# Designing a nanobody against an Asgard CRM domain

The target is a CRM domain-containing protein from the Asgard group of archaea, possibly just one domain of it.

Target sequence: MSYNIDKIRHESPKIRIGKRGITENVIHEIKNVLKKDRALKIKCLQVVPSESIRAIAANISKLTDSRVVEIRGKTIILAL

Starting nanobody: EVQLVESGGGLVQPGGSLRLSCAASGFFLNFYYTSWVRQAPGKGLEWIGRITLLGSTNYNPSLKSLVTISRDNSKNTLYLQMNSLRAEDTATYYCATGLDESTDIAAFKYWGQGTTVTVSS

Predicted starting complex, target first:
């Protein structure tokens, strides 16, 4: 693994997901960050229902060919 | 509170067209896979089609030439355009939200109350 999970847990999220949702541009940006950093933290804003976070994480993982490392509240860590 | 509210149903003549709306509140449609489903009187549920979270559409092959699904994210509203309507299209039409890409109606979590379309002379 070329990433440090503890560092990612403590830094600001690279991507925030709000009411505009998961768009082509968001997916493209996630892929670019993953290509560069091999992992990233996503924050789902308050408006995003808590019960949807697991489904959102799974859908993003499939769309970006990544895996879900951690879900904590409304934050998601993805990695290659 | 999660809510889906369908509207736009009514009486329409055979051969006519109708656009149904499904307004969502308490969540955003563009996080989910949202389907249109119908139930004709005395019949079971029939999946019409869905829009994915990224905006791609998939349709029941038997209905594909008659329907178009679209979504306006700024209004958090899903639409069903129906054309060349026939008496057999008389049904209650529902929008329903699934958490994943499954088109299995039994897996849909949030449902509207439905809007009724009657196709009759």

Numbering is sequential along each chain and follows no antibody scheme. The target site combines the loops G18–I22 and V47–P49 with a helical face running from E51 to L63. It offers hydrophobic side chains such as I22, V48 and I56 alongside polar ones such as E51, N59 and K62.

The structures and all effects on binding come from a computer model's assessment of the interface, and none is measured. Each candidate is built from, and compared with, the best design so far, called the working design.

## F31M

The binder's F31, in CDR1, rests against target G21, V48 and I56. Methionine here reduces predicted binding and is not kept. The model cannot place this candidate reliably, so there are no new contacts to interpret. A flexible chain may fill this patch less well than a broad ring.

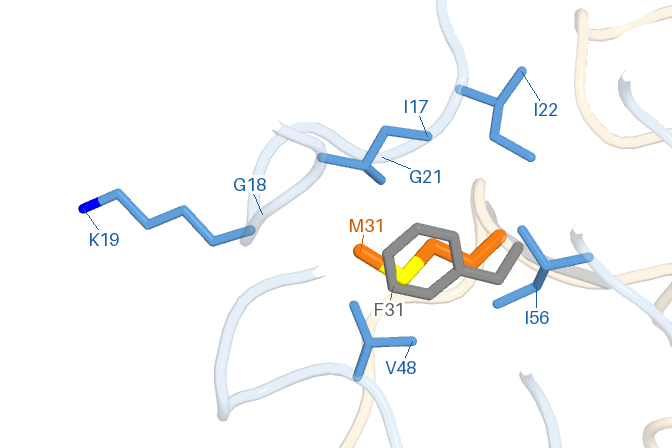
F31M near target G21, V48 and I56, with the old side chain gray, the new one orange and target residues blue. These views use one predicted model apiece and draw its polar contacts as dashes; only those that persist from model to model count as bonds in the text.

## I105F

In CDR3, I105 makes no consistent contact with the target. The phenylalanine candidate is expected to be a stronger binder and becomes the working design. F105 also lacks a lasting contact, but binder K109 now lies against target E51. The effect may be indirect, through the shape of CDR3.

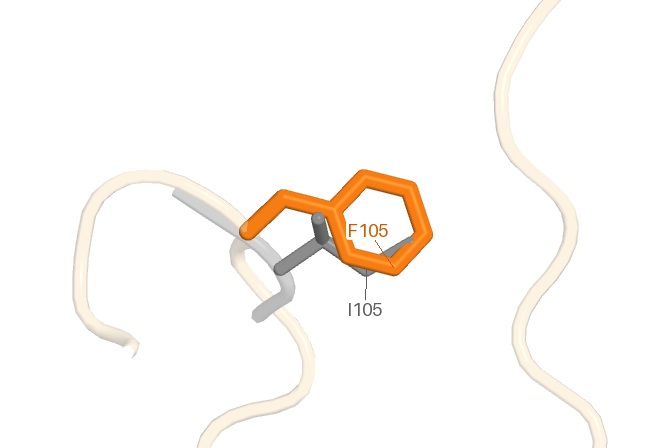
I105F, with the old binder laid onto the new pose and no target residue close enough to draw.

## N30D

N30 in CDR1 hydrogen-bonds to the backbone of target K19 and R20. Aspartate is computed to be unfavorable, so N30 stays. D30 holds no stable contact, binder F28 and F31 leave target K19, and binder L53 leaves I22, although binder L54 reaches N59. Plausibly, a carboxylate, which is costly to strip of water and cannot donate hydrogen bonds, sits poorly against this backbone.

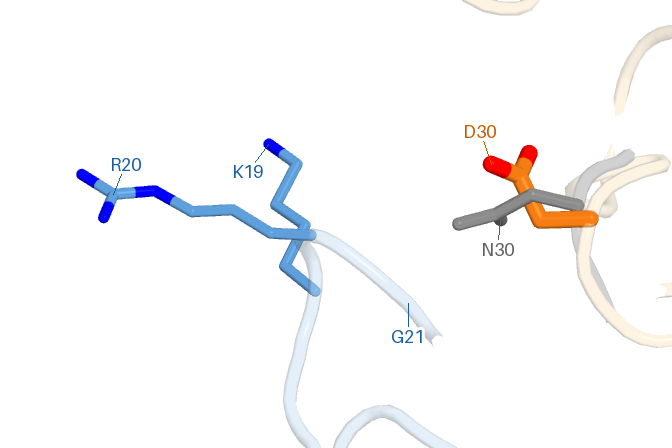
N30D beside target K19, R20 and G21.

## L53F

The CDR2 residue L53 sits against target I22, A55 and I56. With phenylalanine the nanobody is less likely to bind, by the model, and leucine remains. F53 keeps those partners and adds target N59, which binder Y33 now also presses against. These added contacts leave the decline unexplained.

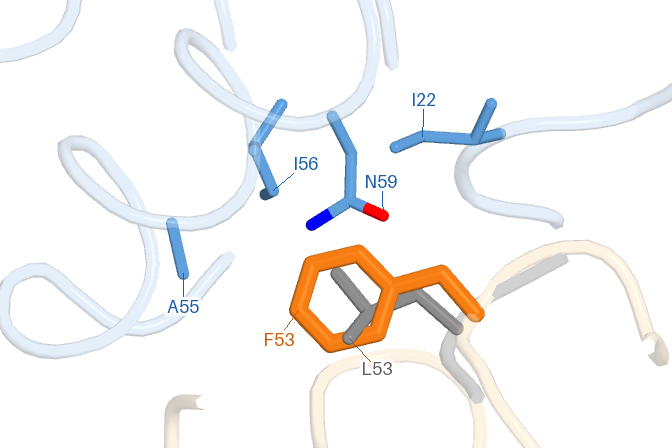
L53F among target I22, A55, I56 and N59.

## L99W

L99 in CDR3 leans on target E51. Tryptophan sharply reduces predicted binding and is dropped. W99 instead meets target A55 and forms a backbone hydrogen bond with N59, which binder L53 also reaches. Meanwhile binder F31 and Y32 lose target P49, and F31 loses its backbone hydrogen bond with S52. The bulky indole probably shifts the nanobody, unseating part of CDR1.

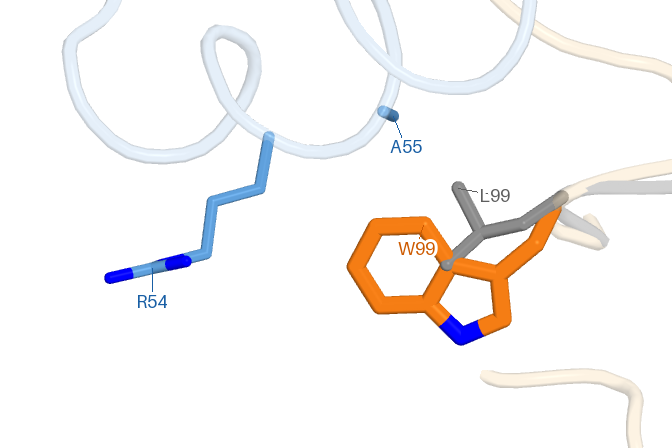
L99W near target R54 and A55, with the old binder laid onto the new pose.

## Y110R

In the working design, Y110 of CDR3 only grazes target E51. Arginine improves predicted binding and is carried forward. R110 likewise just brushes E51, and binder K109 loses its contact there. Attraction between opposite charges, which needs no tight packing, is a possible explanation.

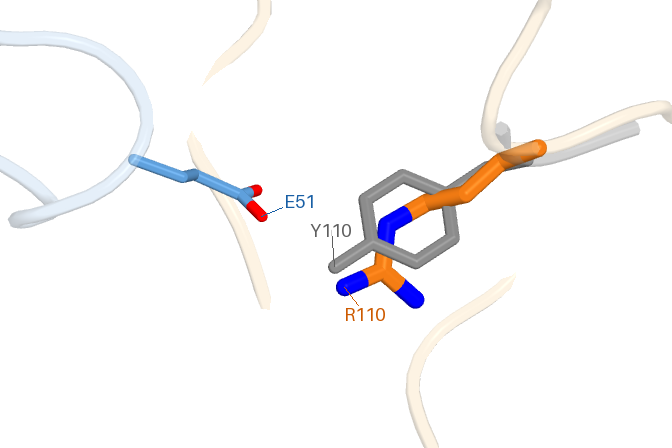
Y110R near target E51.

## E101D

E101 in CDR3 forms a salt bridge with target K62. With aspartate, predicted binding is essentially unchanged, and the working design keeps E101. The shorter D101 has no persistent target partner, which suggests that this bridge contributes little.

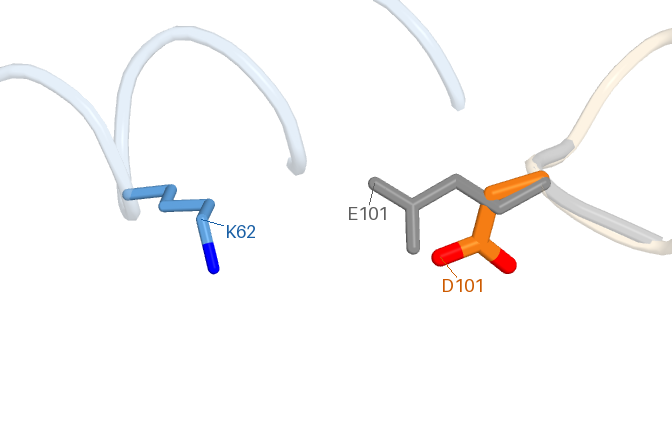
E101D near target K62.

## Y33V

Y33 of CDR1 hydrogen-bonds to target N59. The valine candidate is expected to be a much weaker binder and is set aside. V33 makes no regular contact, and binder L54 loses target T23. Valine has neither tyrosine's reach nor its hydroxyl, which likely accounts for the loss.

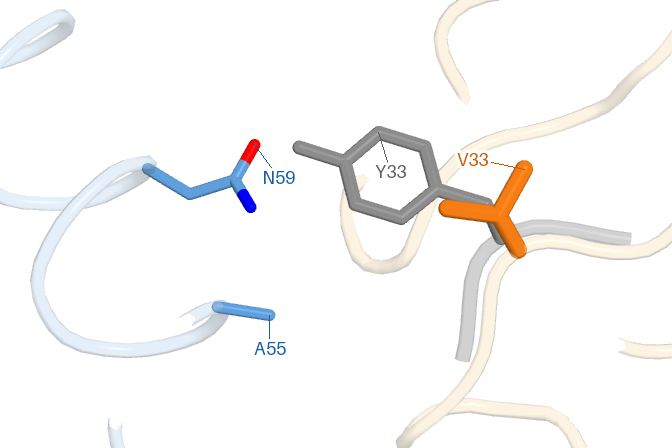
Y33V facing target A55 and N59.

## L99R

Arginine now replaces CDR3's L99, which lies against target E51. Predicted binding is reduced, so leucine stays. R99 keeps the contact and even adds a salt bridge with E51. Perhaps the cost of desolvating the charge outweighs that pairing, or the position prefers something more compact than arginine or tryptophan.

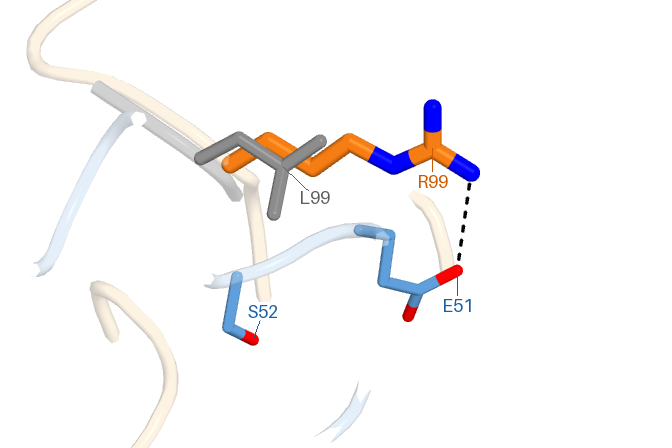
L99R beside target E51 and S52.

## Y32H

In CDR1, Y32 lies against target P49 and E51 and hydrogen-bonds to the latter. Histidine is computed to be strongly unfavorable and is not adopted. H32 only skims E51 and S52. Its smaller ring apparently cannot supply the same packing and hydrogen bond.

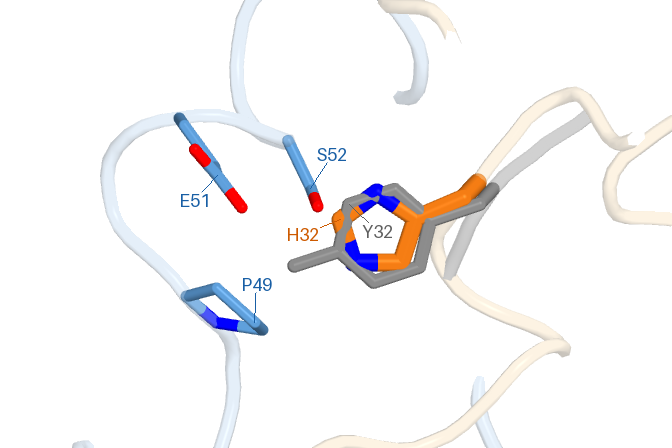
Y32H near target P49, E51 and S52.

## L54Y

L54 in CDR2 contacts target I22, T23 and L63. By the model, the tyrosine candidate is more likely to bind, and it becomes the working design. Y54 retains I22 and L63 but gives up T23, so the contacts offer no clear reason for the gain.

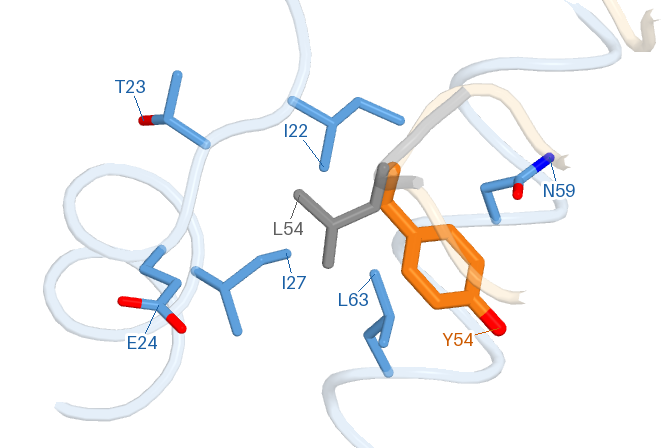
L54Y among target I22, T23 and L63.

## Y54F

This replacement removes the hydroxyl from the binder's Y54, which rests on target I22 and L63. Predicted binding stays about level, and tyrosine is retained. F54 touches the same residues plus T23 and E24. The hydroxyl appears dispensable, and the wider contact brings no evident benefit.

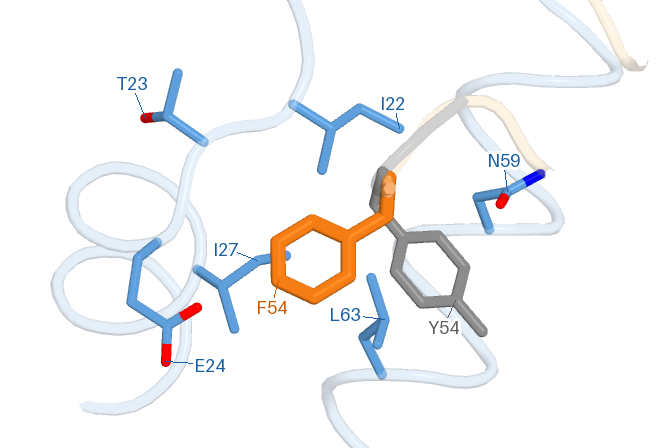
Y54F with target I22, T23, E24 and L63.

## Y54V

Valine puts a small branched side chain where binder Y54 meets target I22 and L63. The replacement is computed to be roughly neutral, and Y54 stays. V54 still reaches both partners, so a ring seems unnecessary. Why leucine fares less well remains unclear.

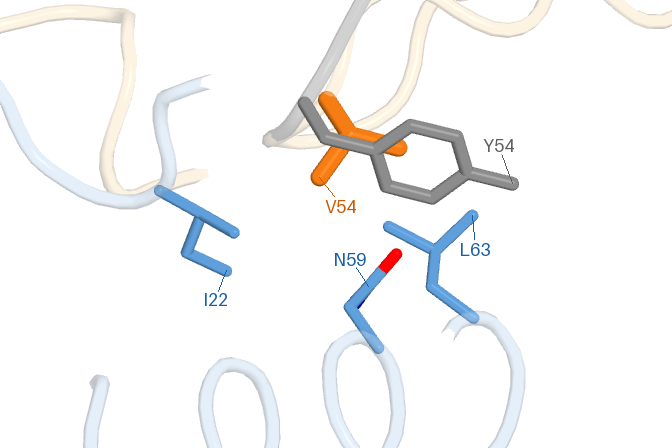
Y54V near target I22, N59 and L63.

## N30I

Isoleucine replaces the amide through which binder N30 bonds to the backbone of target K19 and R20. Predicted binding is about the same, and N30 is kept. I30 lightly brushes K19, R20 and G21, while binder F28 loses K19 and binder F31 loses G21 and I56. Since the hydrogen bonds can go at little cost, aspartate's penalty more likely stems from its charge.

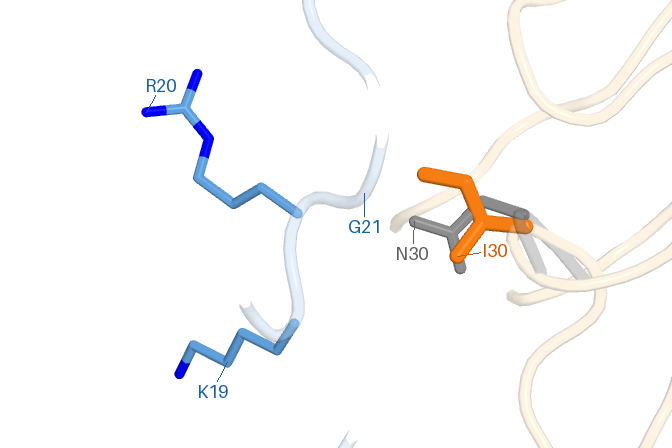
N30I alongside target K19, R20 and G21.

## Y33W

Here a larger ring replaces binder Y33, the hydrogen-bond partner of target N59. The model makes this candidate far less likely to bind, and it is discarded. W33 has only glancing contact with A55 and N59, though binder Y54 gains target I27. Together with valine, this suggests that tyrosine's shape and hydroxyl placement matter more than bulk.

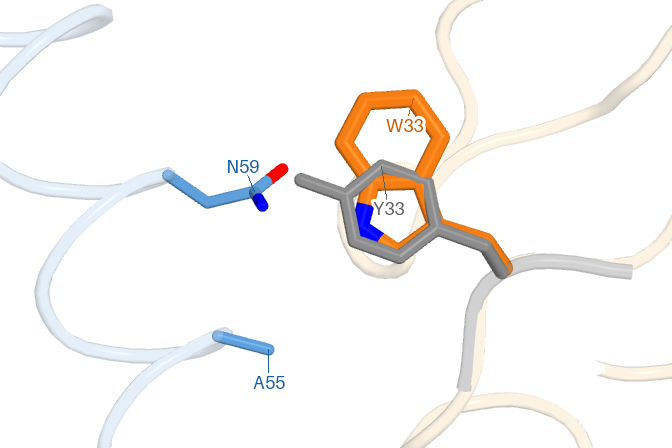
Y33W near target A55 and N59.

## Y32R

Binder Y32 both rests on target E51 and hydrogen-bonds to it. Arginine is expected to give a weaker binder, so tyrosine remains. R32 forms a salt bridge with E51, but binder R110 loses the bridge it makes to E51 in the current working design. The arginines may compete for the same carboxylate, while the ring's packing is forfeited.

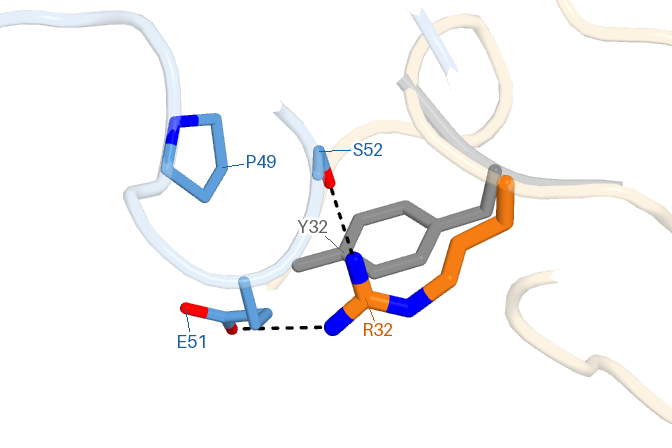
Y32R beside target P49, E51 and S52.

## The final design: L54Y + I105F + Y110R

The best design carries these three replacements. Its predicted binding is greatly improved over the start, and its interface is modelled with confidence.

Final sequence: EVQLVESGGGLVQPGGSLRLSCAASGFFLNFYYTSWVRQAPGKGLEWIGRITLYGSTNYNPSLKSLVTISRDNSKNTLYLQMNSLRAEDTATYYCATGLDESTDFAAFKRWGQGTTVTVSS

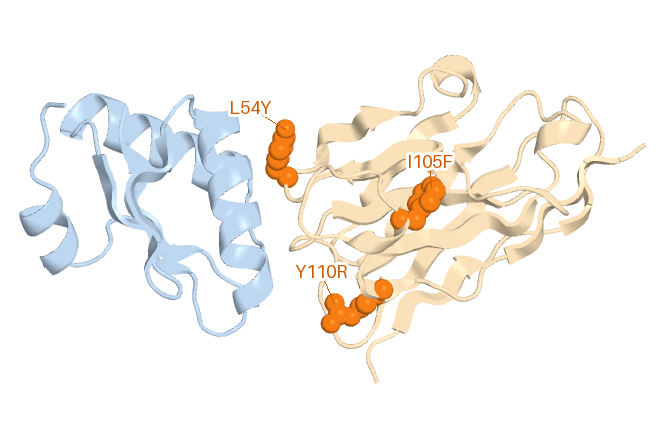
The final complex, with the target pale blue, the binder pale orange and the side chains of L54Y + I105F + Y110R as orange spheres.

## What this target wants from a binder

The predictions favor an interface carried by aromatic residues in CDR1. Phenylalanine at binder position 31 covers the patch around target G21, V48 and I56, while tyrosines at 32 and 33 hydrogen-bond to target E51 and N59, respectively.

Around this core, the model prefers leucine at binder position 53, against target I22, A55 and I56, and at 99, against E51. At 54, tyrosine, phenylalanine and valine serve about equally against target I22 and L63. Arginine is favored at 110, where it pairs with E51 in the final structure, and phenylalanine at 105, probably indirectly. The hydrogen bonds of binder N30 and the salt bridge of binder E101 appear less important.

The predictions argue against replacing the CDR1 rings, enlarging the leucines at 53 and 99, or placing a negative charge at 30. They also disfavor arginine at 32 or 99, where a new salt bridge to target E51 does not make up for the side chain it replaces.